# Binder edits at the interface with UPF0102 protein A6A05_13355

The target was UPF0102 protein A6A05_13355 from Alphaproteobacteria.

Target sequence: MSPTNHRRGTQAEDRAAWWLRLKGYSILARRYRAGRGSGGGEIDIVARRGGVIAFVEVKARSDADLAALAITPAQTRRIARGAEIFLAEHPELNDLTYRFDAILMAPGRLPRHIADAWRLET

Starting minibinder sequence: QIREGTSNITPDELEELESDFDLELSTPDFIPALNEDGLITLRVFDNDDGDGILIVVANAEGEERRVYLA

In silico complex, binder last:
Amino acid sequence: MSPTNHRRGTQAEDRAAWWLRLKGYSILARRYRAGRGSGGGEIDIVARRGGVIAFVEVKARSDADLAALAITPAQTRRIARGAEIFLAEHPELNDLTYRFDAILMAPGRLPRHIADAWRLET
Amino acid sequence: QIREGTSNITPDELEELESDFDLELSTPDFIPALNEDGLITLRVFDNDDGDGILIVVANAEGEERRVYLA
């Protein structure tokens, strides 16, 4: 047994994962990053419910929730590339529908899960 | 529309959930039942808008405790 000096991951991500589990999702990955040189950005949570895979970004809630959902085209492309690589690694999931979600987190407030928070252009 | 789901969790996971959300699902006068796999069954109801979640748990006598997170 080795001493553990980890700082815990963000408590917000832990609560977001629980919120998804309570809604019936299975957590397939946390802090997923595709391999070196892939161009994929980190995906906070990958989760599945039935025929849907959600690639979830956990974001800080602000006074203007619309601003909290703002995402640059570059970040969108990195998330999409990460999702493509995840799906390539899991060919058994190829027939499922996938979605990009946000969960807004703030201290003292319950998570707000926004399904289909952004759509990727082909 | 109200969506119902089921979550089967260990007693340790129930303690984590209670701590993370400041809930009281297990108390000295209400002990959640374990299923045959040693897990606690939570029945969970939400709407897809994400406004809140109702959690229902039963004890061995079939009594239910309901907690709403909003």

All structures and effects on binding described here came from computational prediction, not laboratory measurement.

## The binder's helix and neighboring sheet

The first trial changed binder phenylalanine 21 to serine. From the binder's helix, the phenyl ring had nestled among target Arg15, Trp18, Trp19, Leu110 and Pro111. The variant ranked far worse, and the starting sequence remained the working design. No reliable bound arrangement was predicted, probably because a small, polar side chain could not fill this largely hydrophobic pocket.

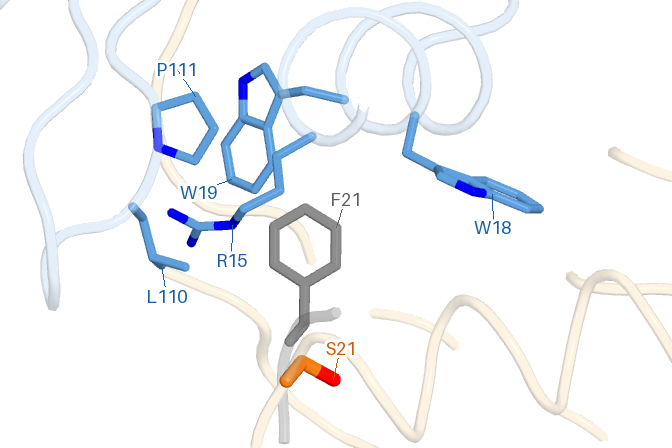
Phenylalanine 21 to serine, overlaid on the earlier design's pose, with the old side chain in gray, the new one in orange, and target Arg15, Trp18, Trp19, Leu110 and Pro111 in blue. Only one of the repeated predictions is pictured each time, with dashes for its possible hydrogen bonds; the text goes by what most predictions agree on, which may be fewer bonds.

In the binder's third strand, the next edit was isoleucine 53 to threonine. The isoleucine had rested against target Trp19 and Lys23. This change was predicted to be deleterious and was dropped. The binder could not be placed with confidence. Threonine keeps the branched shape but is shorter and carries a hydroxyl, which may have suited the tryptophan ring and lysine's carbon chain poorly.

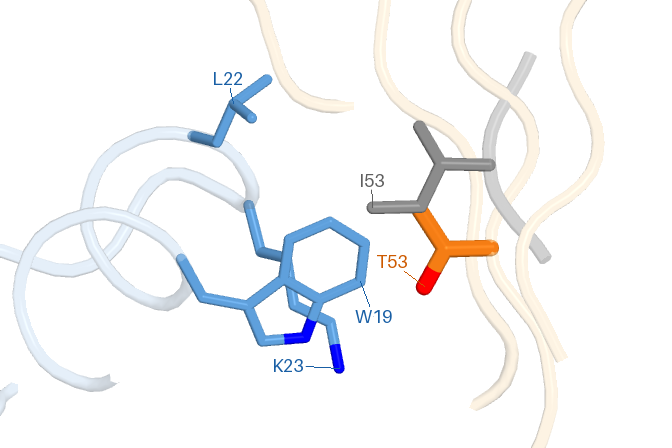
Isoleucine 53 to threonine, with target Trp19, Leu22 and Lys23.

Changing glutamate 13 to glycine removed a side chain of the binder's helix that lay against target Trp18 and formed a salt bridge with target Arg21. The variant ranked lower and was not kept. Its position on the target was uncertain. The missing contacts and glycine's tendency to destabilize helices were both plausible causes, and the trial did not separate them.

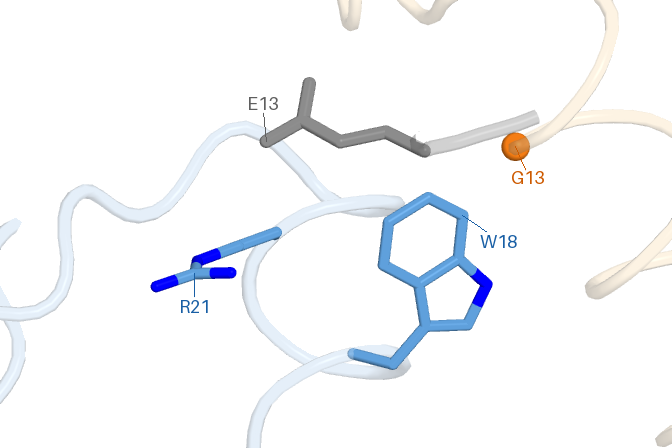
Glutamate 13 to glycine, beside target Trp18 and Arg21.

The fourth trial changed aspartate 48 to glutamate, at a binder loop position that then had no consistent contact with the target. The edit was predicted to be neutral, leaving the working design unchanged. Glutamate found no lasting partner either, so extending the same charge by one carbon apparently mattered little.

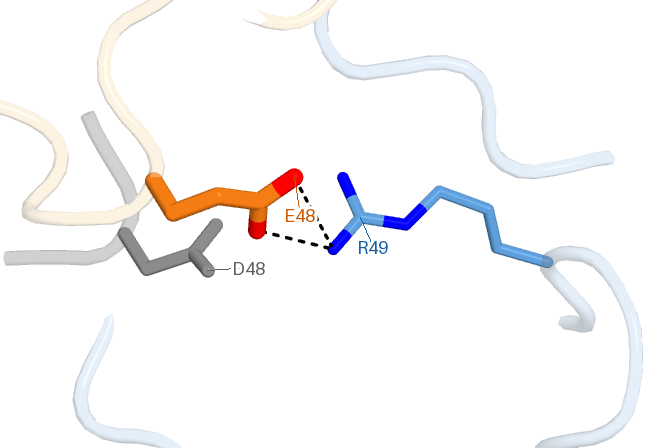
Aspartate 48 to glutamate, with target Arg49.

Binder isoleucine 53 to valine revisited the position facing target Trp19 and Lys23. The variant ranked about level with the working design and was not adopted. Valine kept both contacts. Elsewhere, binder Ser7 gained a hydrogen bond to the backbone of target Arg21 and contact with target Leu22, while binder Val44 reached target Lys23. Because valine and threonine are similar in size, polarity was the likelier cause of threonine's lower rank.

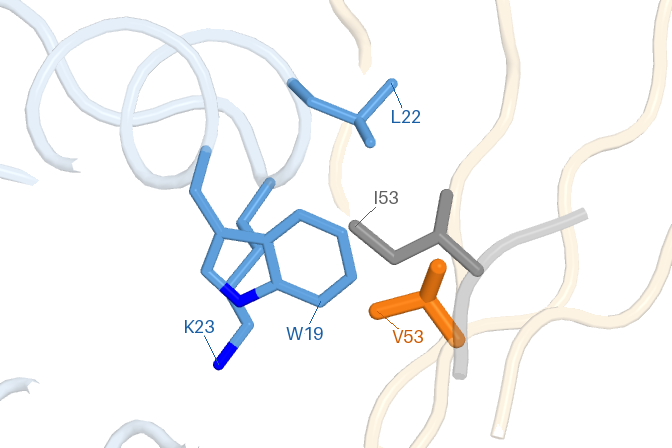
Isoleucine 53 to valine, with target Trp19, Leu22 and Lys23.

Next came binder phenylalanine 21 to isoleucine, replacing the ring held among target Arg15, Trp18, Trp19, Leu110 and Pro111. The edit was computed to be unfavorable and was discarded. No dependable pose emerged. The penalty was smaller than with serine, suggesting that hydrophobic character helped but could not stand in for a broad aromatic ring.

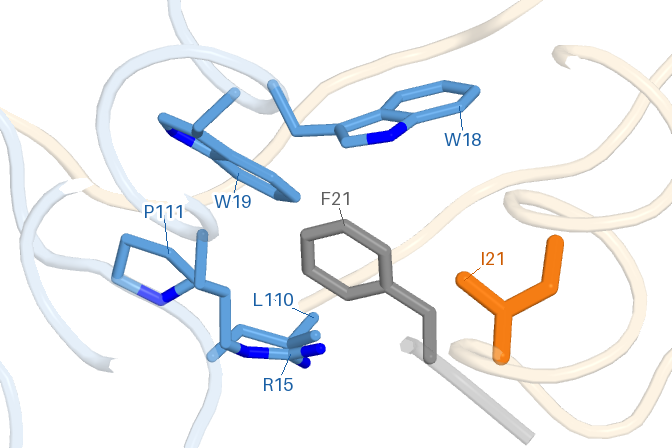
Phenylalanine 21 to isoleucine, among target Arg15, Trp18, Trp19, Leu110 and Pro111.

## The binder's strands around target Trp18 to Lys23

The seventh trial changed valine 44 to phenylalanine in the binder's second strand, where valine had touched target Leu22. This variant ranked worse, so valine stayed. The prediction did not settle on a trustworthy complex. A likely explanation was that the ring needed more room than the gap between the sheet and the target allowed.

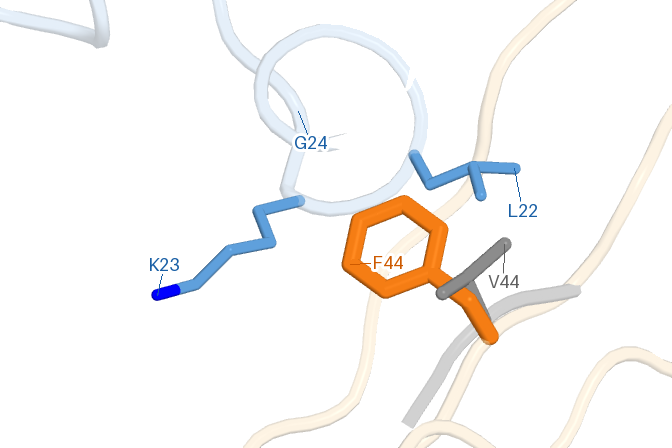
Valine 44 to phenylalanine, with target Leu22, Lys23 and Gly24.

In the binder's first strand, serine 7 to isoleucine replaced a residue that only grazed target Arg21. The variant ranked far higher and became the working design. Ile7 made just light contact with target Trp18, Arg21 and Leu22, while packing was lost between binder Arg3 and target Arg49 and between binder Leu69 and target Leu110. These contacts did not explain so large a gain. Isoleucine may have stabilized the strand or sheltered the edge of the hydrophobic patch.

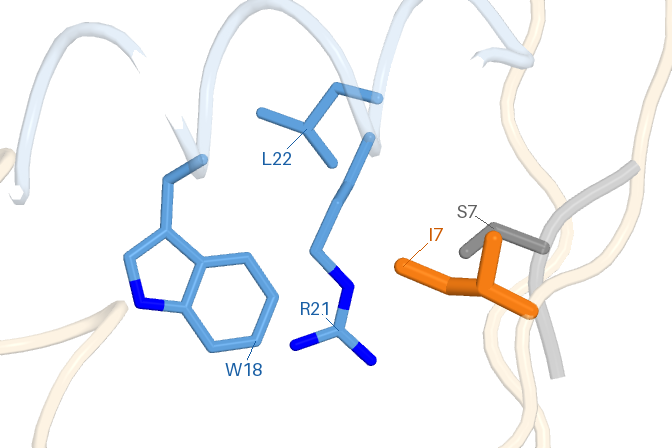
Serine 7 to isoleucine, with target Trp18, Arg21 and Leu22.

With Ile7 in place, isoleucine 9 to valine shortened a nearby binder side chain that leaned on target Trp18. The edit was predicted to be tolerated, without advantage, and was not carried forward. Valine still reached the tryptophan, which suggested that the extra carbon of isoleucine was dispensable.

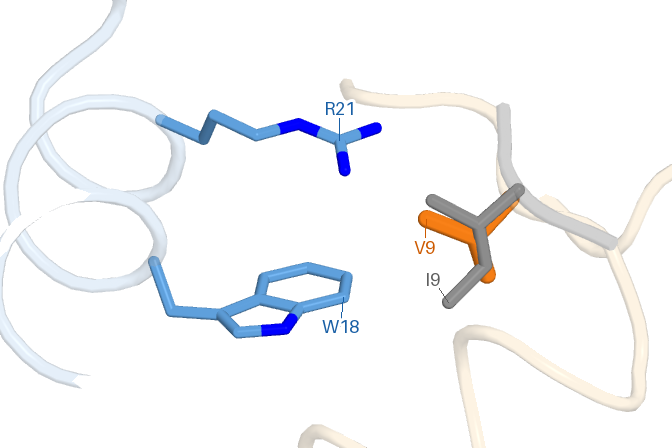
Isoleucine 9 to valine, beside target Trp18 and Arg21.

The tenth trial changed binder aspartate 46 to tyrosine. In the working design, this second-strand aspartate lay against target Lys23 and formed a salt bridge with it. The rank was essentially unchanged, and aspartate was retained. Tyrosine still touched target Lys23 and hydrogen-bonded to its backbone and to target Arg49, while binder Arg3 no longer sat near the like charge of that arginine. The new interactions may simply have offset the lost salt bridge.

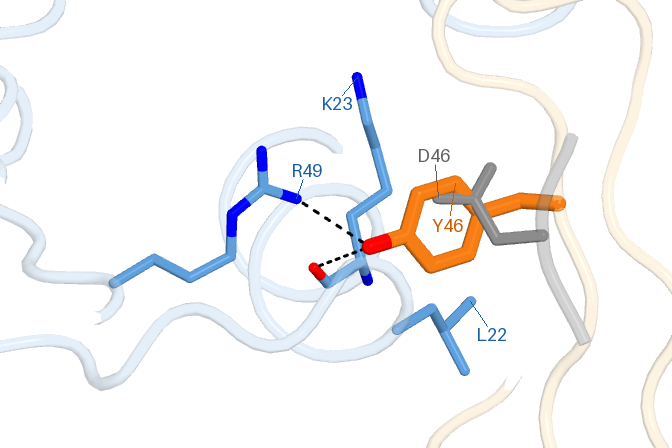
Aspartate 46 to tyrosine, with target Leu22, Lys23 and Arg49.

## Where the two helices meet

Leucine 17 to arginine altered a residue of the binder's helix that sat against target Trp18 and Leu22. The edit was predicted to be severely damaging and was rejected. No convincing bound pose remained, probably because arginine brought a long, charged side chain into a nonpolar site where it would have to shed water.

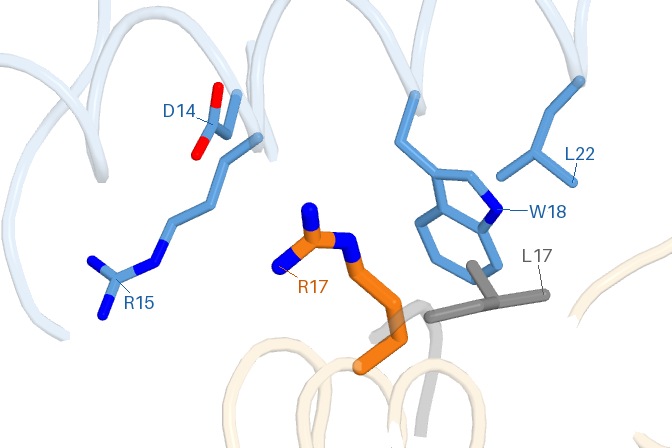
Leucine 17 to arginine, with target Asp14, Arg15, Trp18 and Leu22.

One helical turn along, the next edit was binder aspartate 20 to leucine. Aspartate had touched target Arg15 and made a backbone hydrogen bond to it, while lying near the like charge of target Asp14. The variant ranked better and became the working design, now carrying Ile7 and Leu20. Leucine preserved the Arg15 interactions and added packing against target Gln11 and Asp14. Binder Arg3 regained contact with target Arg49, and binder Glu16 hydrogen-bonded to target Trp18, although it also approached target Asp14. Extra nonpolar surface along the target's helix may have contributed to the gain.

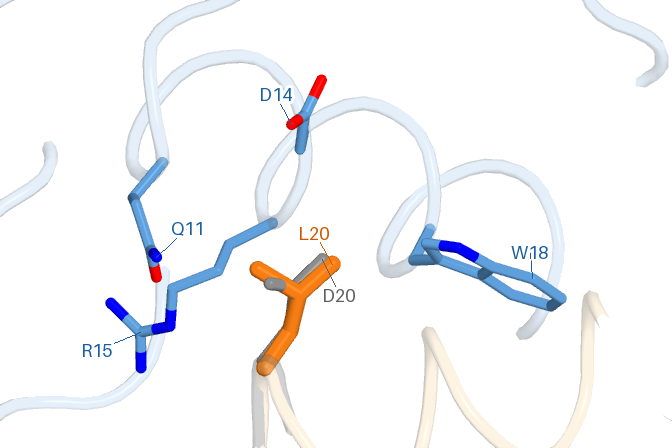
Aspartate 20 to leucine, with target Gln11, Asp14, Arg15 and Trp18.

Binder leucine 17 to tyrosine returned to the contact with target Trp18 and Leu22. This variant ranked far lower and was set aside. Tyrosine still touched both residues. Binder Glu16 lost its hydrogen bond to target Trp18, and binder Arg3 gained one to the backbone of target Lys23. Those shifts did not clearly account for such a drop, leaving the ring's bulk or a poorly accommodated hydroxyl as possible causes.

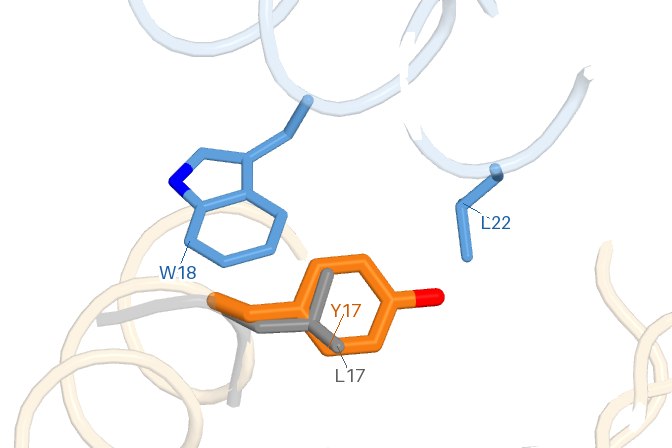
Leucine 17 to tyrosine, beside target Trp18 and Leu22.

The fourteenth trial changed binder phenylalanine 21 to glutamine, in the pocket lined by target Arg15, Trp18, Trp19, Leu110 and Pro111. It was computed to be strongly unfavorable, and phenylalanine stayed. Glutamine hydrogen-bonded to the backbone of target Arg15 but reproduced none of the ring's packing. Binder Leu17 also lost target Leu22, and target Arg49 lost both its packing with binder Arg3 and a salt bridge that binder Asp48 made in the working design. A polar bond apparently could not compensate for leaving the pocket unfilled.

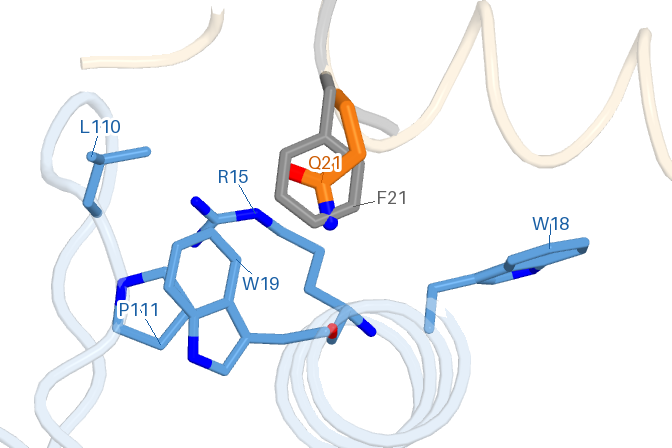
Phenylalanine 21 to glutamine, among target Arg15, Trp18, Trp19, Leu110 and Pro111.

## The binder loop near target Trp19

Aspartate 51 to valine replaced a binder loop residue that only brushed target Trp19. The edit was predicted to be neutral and was not retained. Valine lightly touched target Trp19 and Leu110, and binder Leu69 recovered its contact with the latter. The position was probably too peripheral for added hydrophobic surface to matter much.

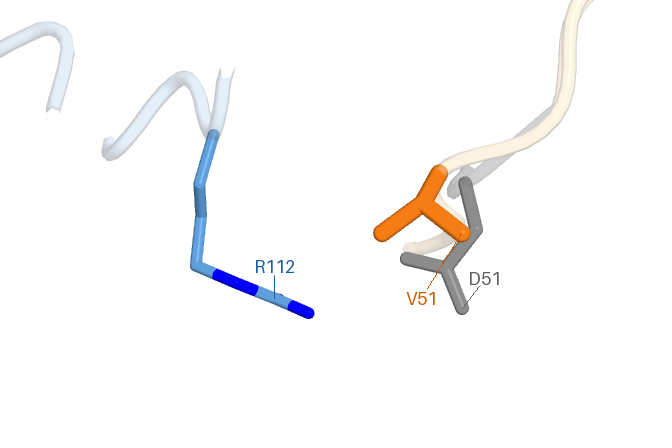
Aspartate 51 to valine, with target Arg112.

## Along the target helix from Gln11 to Leu22

Binder leucine 20 to glutamate put a negative charge where leucine had met target Gln11, Asp14 and Arg15. The variant ranked about the same, and leucine was kept. Glutamate held the packing and backbone hydrogen bond with target Arg15 but sat near the negative Asp14. Binder Glu16 moved away from target Asp14 and lost its bond to target Trp18. Binder Arg3 traded packing against target Arg49 for contact with target Lys23 and hydrogen bonds to the backbones of target Leu22 and Lys23. Tolerance of glutamate suggested that charge repulsion alone did not explain leucine's advantage over aspartate.

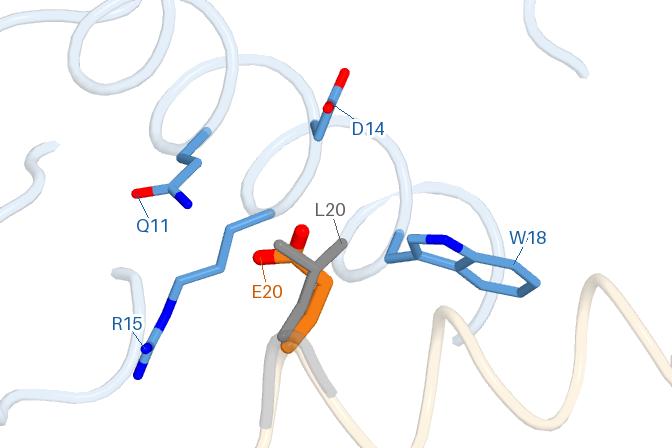
Leucine 20 to glutamate, with target Gln11, Asp14, Arg15 and Trp18.

The next edit was binder leucine 17 to phenylalanine, again at the site against target Trp18 and Leu22. It was predicted to be tolerated but brought no gain, so the working design stood. Phenylalanine maintained both contacts, while binder Arg3 lost its packing with target Arg49. The site evidently had room for a ring, pointing to the hydroxyl as the likely source of tyrosine's large penalty.

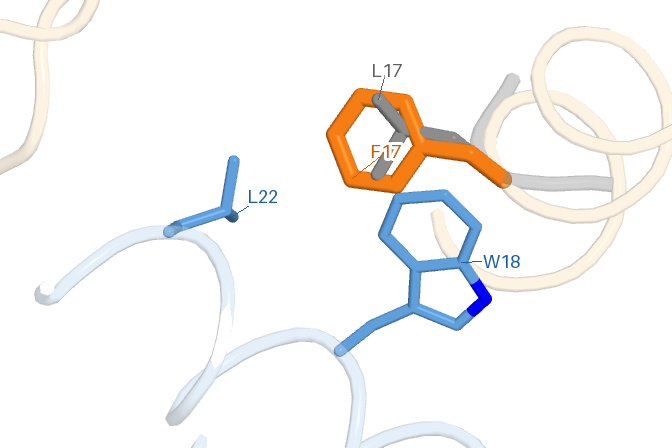
Leucine 17 to phenylalanine, beside target Trp18 and Leu22.

Changing binder leucine 20 to lysine gave a positive charge to the position that touched target Gln11, Asp14 and Arg15. This variant ranked on a par with the working design and was not adopted. Lysine no longer reached Gln11, but kept the other contacts and formed a salt bridge with Asp14. Binder Arg3 shifted from target Arg49 to target Leu22 and Lys23, as it had with glutamate. The salt bridge may have added little because water competes for charges at an interface edge.

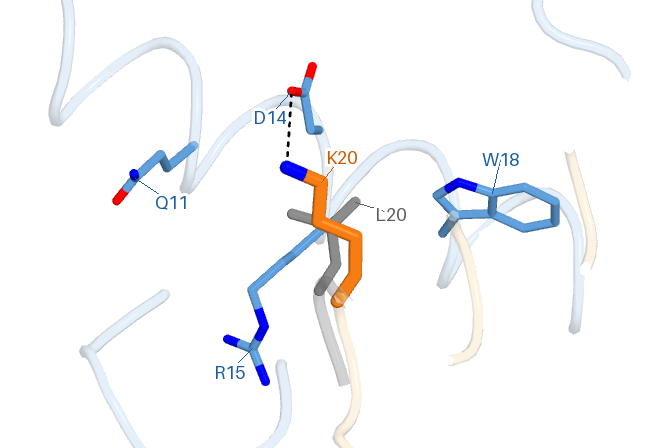
Leucine 20 to lysine, with target Gln11, Asp14, Arg15 and Trp18.

Binder leucine 20 to arginine placed a different basic side chain where leucine met target Gln11, Asp14 and Arg15. The edit was predicted to be deleterious and was dropped. Arginine made the same contacts as lysine, including the salt bridge, and binder Arg3 shifted in the same way. Binder Glu16 lost its hydrogen bond to target Trp18, but that loss had been tolerated in the glutamate variant. The contacts therefore left the decline unexplained, although the bulkier guanidinium group may have fitted less well.

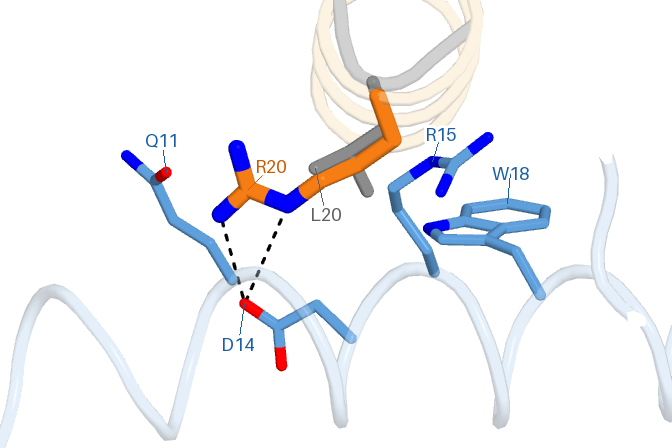
Leucine 20 to arginine, with target Gln11, Asp14, Arg15 and Trp18.

## The whole interface

The best design overall combined serine 7 to isoleucine with aspartate 20 to leucine. It ranked far better than the start, and its interface was predicted with confidence.

Final minibinder sequence: QIREGTINITPDELEELESLFDLELSTPDFIPALNEDGLITLRVFDNDDGDGILIVVANAEGEERRVYLA

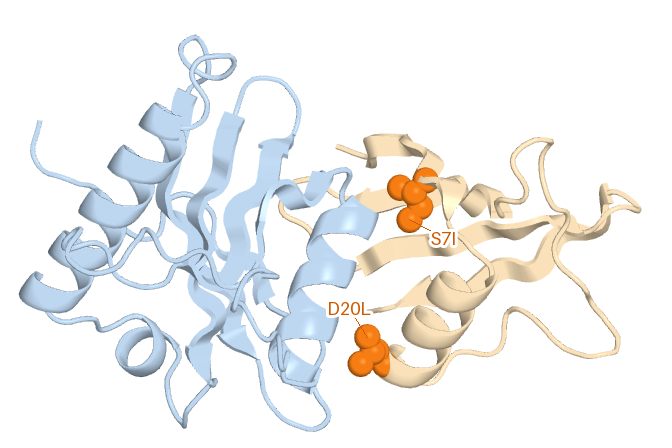
The final complex, with the target in pale blue, the binder in pale orange, and the changed side chains, Ile7 and Leu20, as orange spheres.

The predictions favored a binder that covered target Trp18, Trp19 and Leu22 with well-fitted hydrophobic side chains. Binder position 21 was best served by phenylalanine, since isoleucine ranked lower and the polar replacements far lower. Position 17 accepted leucine or phenylalanine. In the sheet, nonpolar branched residues suited the interface: isoleucine at 7, isoleucine or valine at 9 and 53, and valine at 44.

Around that core, the predictions favored keeping binder Glu13, the partner of target Arg21. Position 20 ranked similarly with leucine, glutamate or lysine and lower with aspartate or arginine, so charge alone was a poor guide there. Binder positions 46, 48 and 51 each tolerated the one replacement tried. The changes to avoid, by these predictions, were polar or charged groups at 17, 21 and 53, a bulky ring at 44 and glycine at 13.